A cysteine sat at one edge of this binding site, and enzymes of this family use a cysteine to cross-link the bacterial cell wall. Our target was the L,D-transpeptidase from Schlegelella koreensis, and the binder was an 82-residue minibinder. Every structure here was computed, and every verdict on binding was a prediction from those structures, with nothing measured.

The target sequence: MLASTYAPDARPAPATASIGRTIGAAPAARPAEAPRRSPRVADFGQEPLSDDARAIASWVVDAADNRGLPFAIVDKVNARVAVFNPDGRIAASTPALLGLARGDDSVPGIGERKISDIKPHERTTPAGRFVAEIGVNANGEDILWVDYDAAVSMHRVRNGNKAERRLQRLATATVADNRISYGCINLPVAFYEQYIKRLFEARGGIVYVLPETRPVLAQFGAYRVASATP

The starting binder: MRERFKFDSAARRALFRNPRSFARELIEIAEENPGVPVRDLFEVSDSLLRLLEQGLKALSKRSKGDAVKTLARLLLQFFDRV

Structure prediction before any mutation:
């Protein structure tokens, strides 16, 4: 007799039937009335992650949404990037520079527009799940391509326009100061080389850019991960 | 008329992974279709079309290797965002 608390059904394997007690219907199905699996759990170490970044990283690890690849969470609200090993242990996090404009979408066709024609209000870093690969830029430097349609990448911060003060902005704790780019995600040089290049160069990875105008779980079709037993 | 070459996401991945190999493919499309205007070979924005016309013009003035290098550089510069 099966207890309904186990989702009614029941069935031992054939061996259980030979043990004799199993009457009936279907328990072979569920050894089962036990939980199917423990949640996989992300490990955040001592890194300062927002609740939204923690929620998405936890979902990524539990769902294996990263497909065994390294992954990064771009937290636009807090202008931070967190990088994770394939198994869900955080490698590091850092402040980042983001697109000048707040918003979660790229204007259609923006990736084929001359950079000089991209207006300030169009310079968003789009939200989404991106399959990212290391490529090369015009200067022969490696960069991580994120949104190929919008021509958005993740790369080392550059000092080419001194009036924009990008190195200084990146060094401050001020979140609002970190909006300056045409949409690309700029990282400190050492952070990019130690964590992005090293982790992503072999097989690429997944970049999750969190929305700032929409709920984060809805953006990815994610769920909140239940508490694991200690 | 045959479909034009589309600069979709797969094409952009190919460009960024191996710019010279990609540029060579575009040059070969043009070589295989002599006399066909560039706008009839590639489905791209006006800005990118002008860049392709510039890069493919190098074929008449340079070795194929130099033209490949020039076109690859122009394409990477076009897509370079900061």
């Amino acid at each position: 007799m099966l207890a309904s608390t186990y989702a009614p059904d029941a069935r031992p394997a054939p061996a259980t039937a030979s043990i004799g007690r199993t009457i009936g219907a279907a328990p072979a199905a569920r050894p089962a009335e036990a939980p199917r699996r423990s949640p996989r759990v992300a490990d955040f170490g001592q890194e300062p992650l927002s609740d939204d970044a923690r929620a998405i990283a936890s979902w990524v690890v539990d769902a294996a949404d990263n497909r065994g690849l390294p992954f990064a969470i771009v937290d636009k609200v807090n202008a931070r990037v967190a990088v994770f090993n394939p198994d869900g242990r955080i490698a590091a996090s850092t402040p980042a520079l983001l697109g000048l404009a707040r918003g979660d979408d790229s204007v259609p066709g923006i990736g084929e527009r001359k950079i000089s024609d991209i207006k300030p209000h169009e310079r968003t870093t789009p939200a989404g799940r991106f399959v990212a690969e290391i490529g090369v830029n015009a200067n022969g430097e490696d960069i991580l391509w994120v949104d190929y349609d919008a021509a958005v990448s993740m790369h080392r911060v550059r000092n080419g326009n001194k009036a924009e003060r990008r190195l200084q902005r990146l060094a401050t704790a001020t979140v609002a100061d970190n909006r300056i780019s045409y949409g690309c995600i700029n990282l400190p040089v050492a952070f990019y080389e130690q964590y992005i290049k090293r982790l992503f160069e072999a097989r690429g990875g997944i970049v999750y850019v969190l929305p700032e105008t929409r709920p984060v779980l809805a953006q990815f079709g994610a769920y909140r991960v239940a508490s694991a037993t200690p | 008329m045959r479909e034009r070459f589309k600069f979709d996401s797969a094409a952009r991945r190919a460009l960024f992974r191996n710019p010279r190999s990609f540029a060579r493919e575009l040059i070969e499309i043009a070589e295989e279709n002599p006399g066909v205007p560039v706008r009839d070979l590639f489905e791209v924005s006006d800005s990118l079309l002008r860049l392709l016309e510039q890069g493919l013009k190098a074929l008449s003035k340079r070795s194929k290797g130099d033209a490949v290098k020039t076109l690859a550089r122009l394409l990477l510069q076009f897509f370079d965002r900061v």

## Trial 1: L76V and R81Y

The binder's L76 lay against target N137 and A138. Its R81 hydrogen-bonded to the backbone of target I110, G111 and R113, and packed among I115, I118, A151 and that cysteine, C184. For these swaps, the model expected binding to fall sharply. No reliable complex emerged. Tyrosine could hardly reproduce arginine's fan of hydrogen bonds, though either swap might have been responsible.

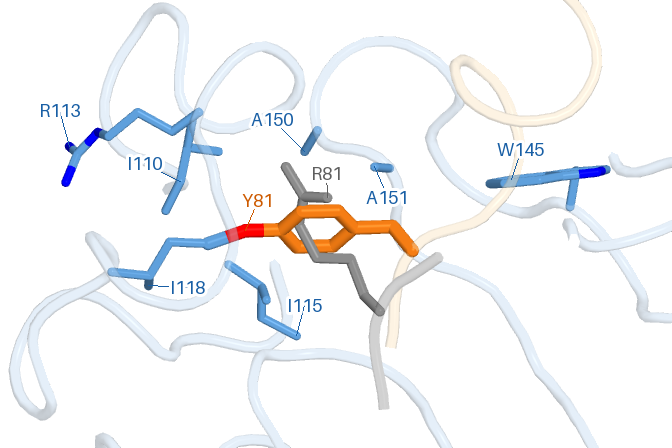
R81Y near target I110, R113, I115 and I118, with the old side chain gray, the new one orange and target residues blue. Here and below, any dashes link polar atoms that lie close in one sampled model; some don't hold up in repeat predictions, and the text doesn't count them.

## Trial 2: R12K

Consider R12K, in the binder's first helix. The arginine formed a salt bridge with target E112, hydrogen-bonded to the backbone of Y148 and D149, and leaned on Y148. Relative to the starting design, predicted affinity rose, and we carried the swap forward. Lysine kept the positive charge and all those interactions, while binder S45 lost a hydrogen bond to E112. The contacts left the gain unexplained.

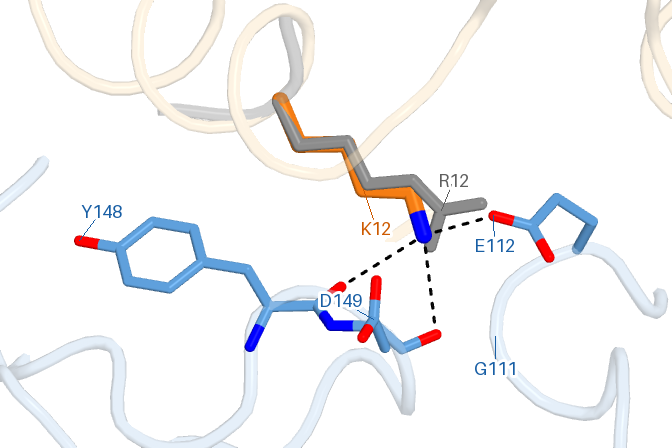
R12K beside target E112, Y148 and D149.

## Trial 3: F16W, L48V and L76I

Binder F16 rested on target W145 and Y148, L48 had no stable partner, and L76 touched N137 and A138. The predicted verdict was a setback. Tryptophan added target V136, valine reached E112, and isoleucine kept only A138. Binder K12 lost its bond to the Y148 backbone, and P19 left V136. The new shapes may have shifted the binder, but we could not single out a swap.

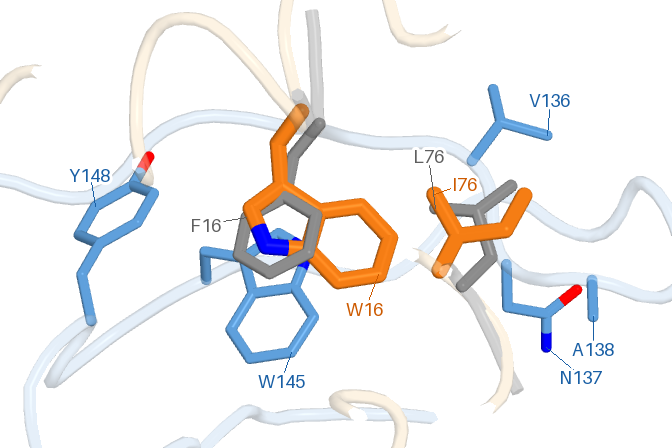
F16W and L76I with target V136, N137, A138, W145 and Y148.

## Trial 4: F16I

This time binder F16, lying on target W145 and Y148, changed alone. The model expected binding to fall. Isoleucine touched both rings, but binder S9 lost its hydrogen bond to target D149, and K12 its bond to the Y148 backbone. A branched side chain probably seated the helix less well than a flat ring.

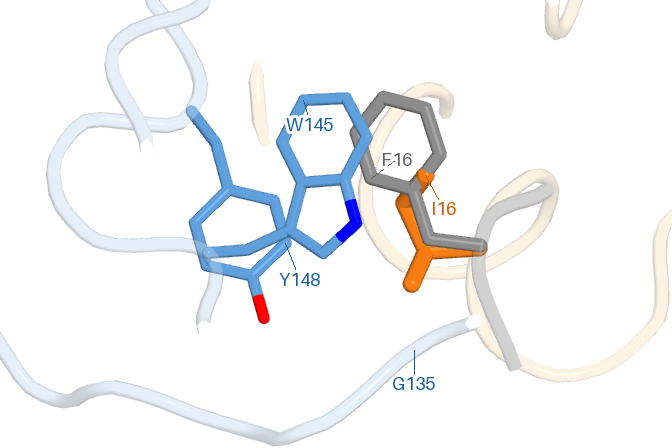
F16I beside target W145 and Y148.

## Trial 5: R81M

Consider R81M, replacing the binder arginine that bonded to the backbone of target I110, G111 and R113. Against the best design so far, predicted affinity dropped steeply, and no trustworthy pose remained. Methionine is long and greasy but, like tyrosine, lacks arginine's charged cluster of hydrogen-bond donors. This pocket apparently needed that polar tip.

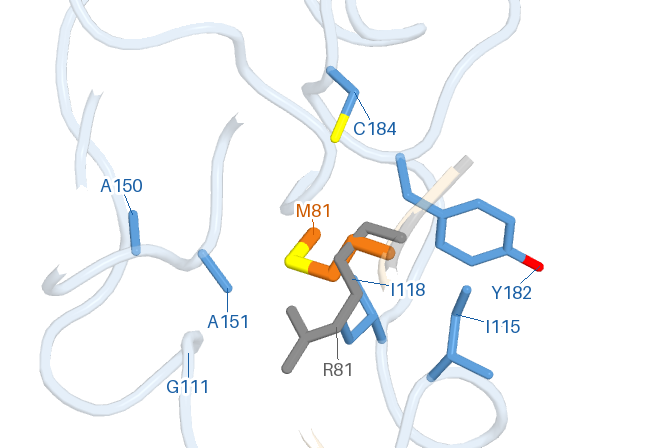
R81M among target G111, I115, I118, A151 and C184.

## Trial 6: K12W and D80N

Binder K12 paired with target E112 and touched Y148 and D149, while binder D80 paired with target R158. In the prediction, this was a major setback, with no dependable complex. Each swap removed a salt-bridging charge, a plausible cause, although their shares could not be separated.

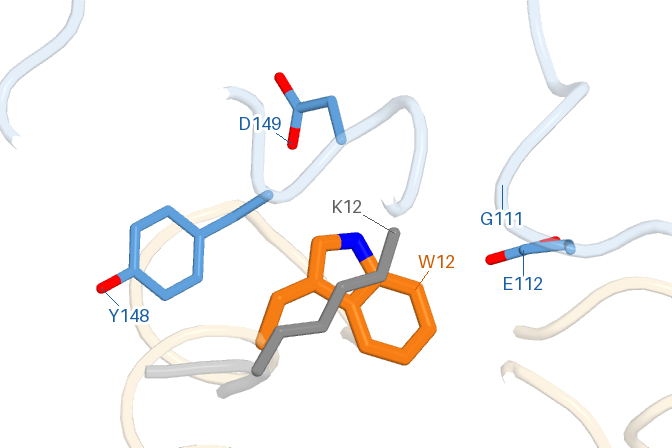
K12W near target E112, Y148 and D149.

## Trial 7: R13Y, L48I and R73Q

Binder R13 formed a salt bridge with target E133 and hydrogen-bonded to Y148 and the V131 backbone. L48 had no regular partner, and R73 grazed target A138. For this trio, the model expected weaker binding. Tyrosine hydrogen-bonded to E133 and packed on Y148, but gave up the charge pair and V131. Isoleucine reached E112, and glutamine bonded to the A138 backbone. Those additions perhaps failed to repay the loss of R13.

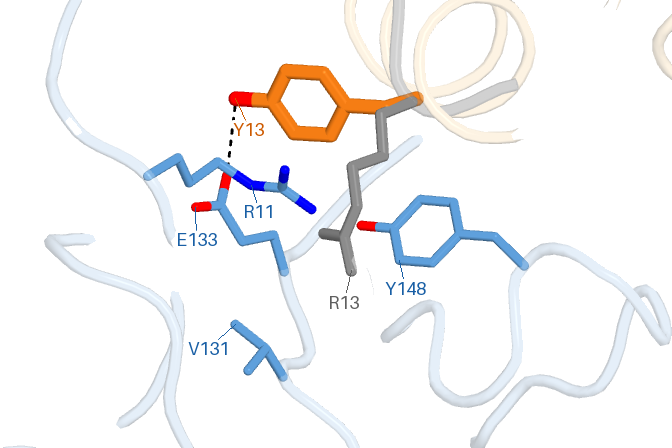
R13Y with target V131, E133 and Y148.

## Trial 8: F16H and F79M

Consider the binder's F16, on target W145 and Y148, and F79, brushing G111, W145 and A151. With both replaced, computed affinity was lower. Histidine kept the packing and hydrogen-bonded to W145 and, backbone to backbone, to V136. Methionine brushed the same neighbors as before, while binder K12 lost its bond to the Y148 backbone. Extra hydrogen bonds were no guarantee, and either phenylalanine may have been missed.

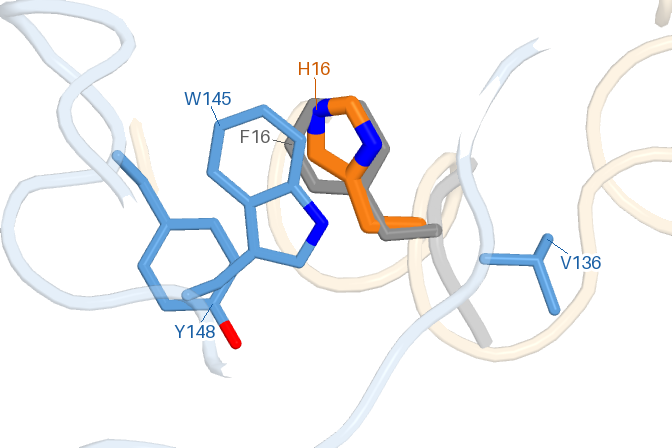
F16H beside target V136, W145 and Y148.

## Trial 9: F16R, Q77F and V82E

Binder F16 covered target W145 and Y148, Q77 touched A138, and V82 packed against R158 and Y182, sharing a backbone hydrogen bond with the latter. The forecast was a severe setback, without a credible pose. Putting charges in place of nonpolar packing residues may have been costly, but no swap was isolated.

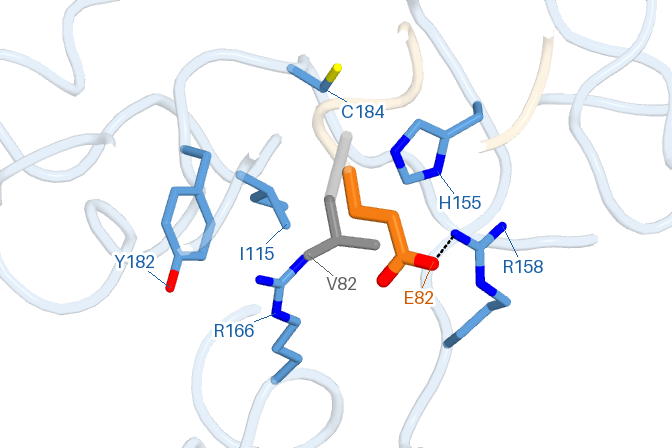
V82E near target I115, R158 and Y182.

## Trial 10: L48P and R73K

Binder L48 lacked a lasting contact, and R73 only skimmed target A138. The model expected binding to fall a long way. Proline touched target E112, lysine found no steady partner, and binder R13 lost its bond to the V131 backbone. Proline cannot donate a backbone hydrogen bond, so it may have distorted the binder's third helix.

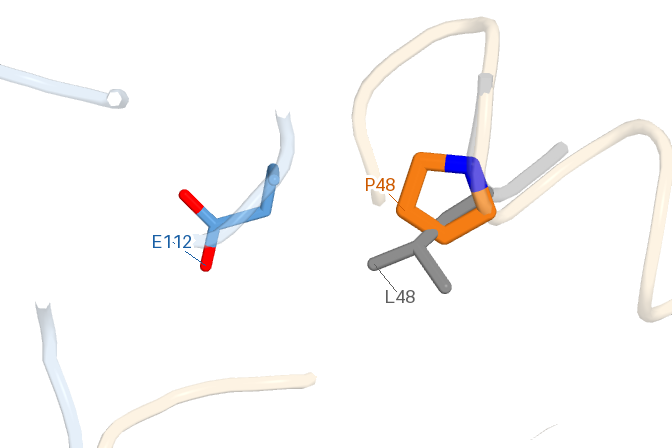
L48P beside target E112.

## Trial 11: R73K and V82P

Consider R73K, again near target A138, now with V82P at the binder's tip, where valine met target R158 and Y182. Predicted affinity rose, and both swaps joined the best design so far. Lysine still only grazed A138. Proline packed on I115 and Y182, and binder R81 gained a backbone hydrogen bond to target H155. Proline may have steadied the terminal loop, though it was never tested alone. This also pointed to L48P as the likelier problem in the previous trial.

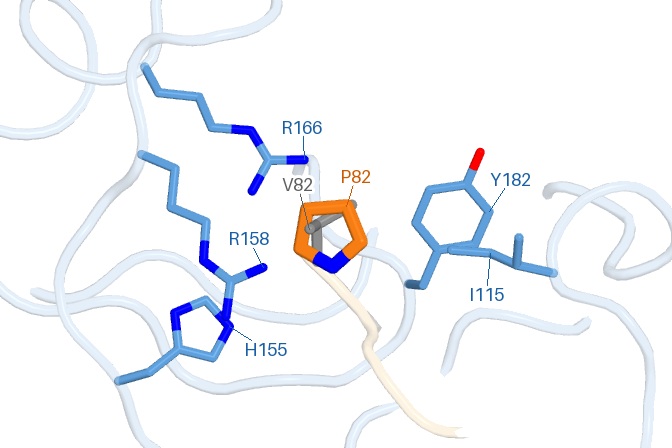
V82P with target I115, H155, R158 and Y182.

## Trial 12: A10E, R20E and S47A

Binder A10 and R20 had no consistent partners, and S47 lightly touched target E112, K114 and D117. The computed result was an improvement, and we kept all three. Neither glutamate engaged the target, alanine still brushed E112 and K114, and binder R81 regained packing on target A151. Altered charge or helix stability might have helped, but the contacts offered no clear explanation.

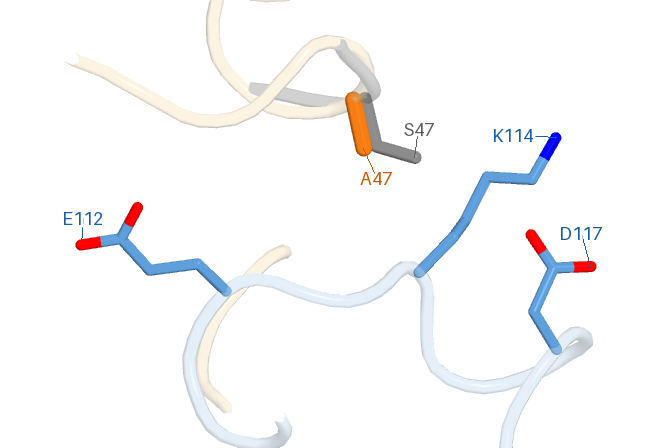
S47A near target E112, K114 and D117.

## Trial 13: F16W

Binder F16 now shared a backbone hydrogen bond with target V136, besides packing on W145 and Y148. For tryptophan alone, the model expected binding to fall. The packing survived, but the V136 bond went. With larger, branched and polar replacements all faring worse, some in company, phenylalanine's particular shape and greasiness seemed the best fit.

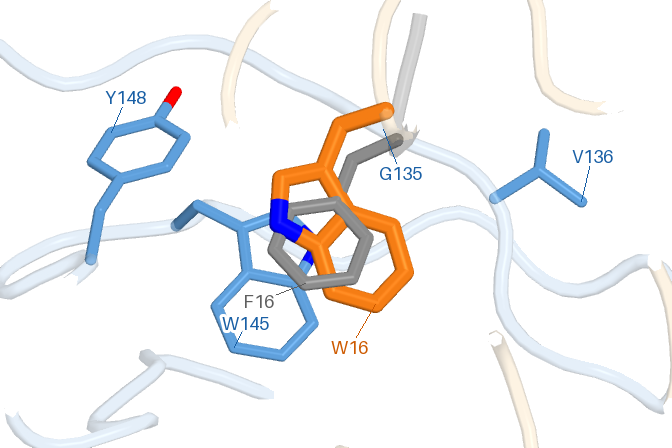
F16W beside target V136, W145 and Y148.

## Trial 14: F79N

Consider F79N, at a binder position only lightly touching target G111, E112, W145 and A151. Predicted affinity was greatly lowered. Asparagine brushed most of the same residues, but binder R81 traded its backbone partner G111 for T124, and K12 lost its bond to the Y148 backbone. The ring probably braced the binder's interface in a way smaller side chains could not.

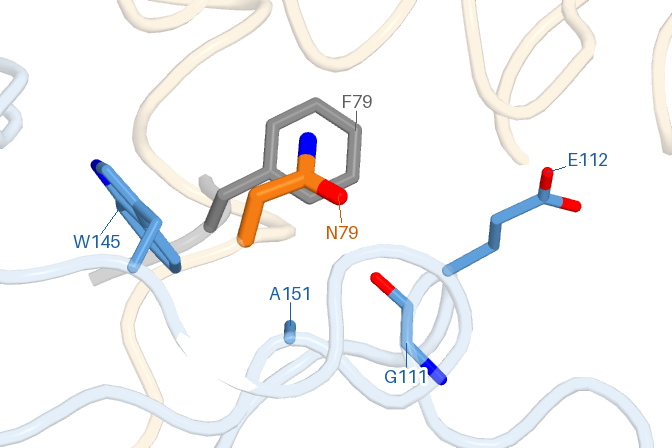
F79N among target G111, E112, W145 and A151.

## Trial 15: R13S

Binder R13 again linked target V131, E133 and Y148. The prediction for serine was a large setback. It hydrogen-bonded to E133 and touched Y148, but lost the salt bridge and the bonds to V131 and Y148. As with tyrosine, a neutral hydroxyl seemed a poor substitute for arginine's charge and reach.

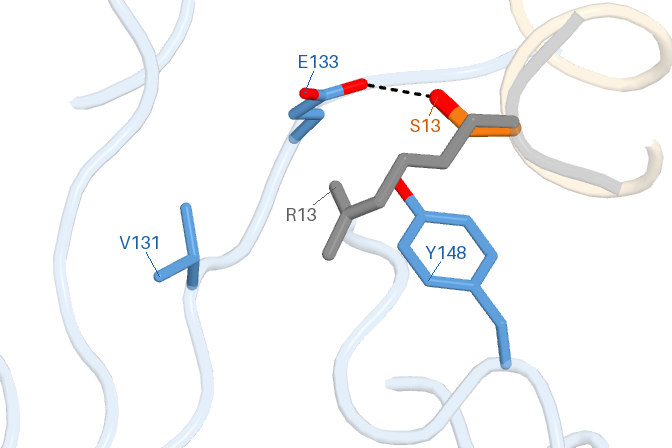
R13S with target V131, E133 and Y148.

## What this target wanted

The best design overall came from trial 12. It carried A10E, R12K, R20E, S47A, R73K and V82P, and was predicted to bind far better than the start, with a confidently modelled interface.

Its sequence: MRERFKFDSEAKRALFRNPESFARELIEIAEENPGVPVRDLFEVSDALLRLLEQGLKALSKRSKGDAVKTLAKLLLQFFDRP

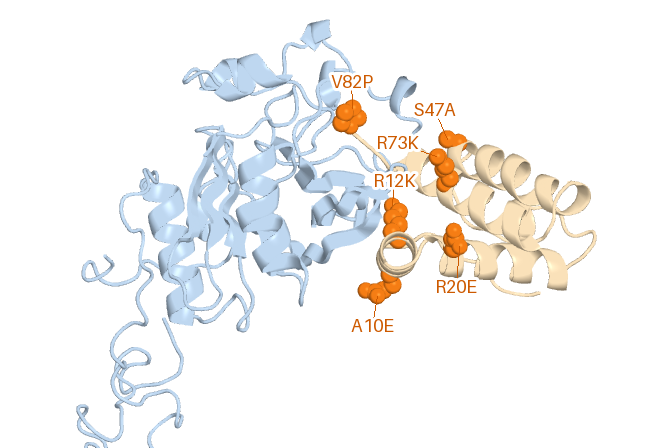
The final complex, with the target pale blue, the binder pale orange and side chains differing from the start as orange spheres.

On the binder's first helix, the predictions favored lysine at 12 facing target E112, arginine at 13 facing E133, and phenylalanine at 16 against W145 and Y148. At the other end, they favored phenylalanine at 79 and arginine at 81, bonding to the backbone of the target loop from I110 to R113. Aspartate at 80 paired with target R158 and proline at 82 met Y182, though neither position was tested alone.

The predictions argued against neutral residues at 13 or 81, resizing the ring at 16, a small polar residue at 79 and, probably, proline within the third helix.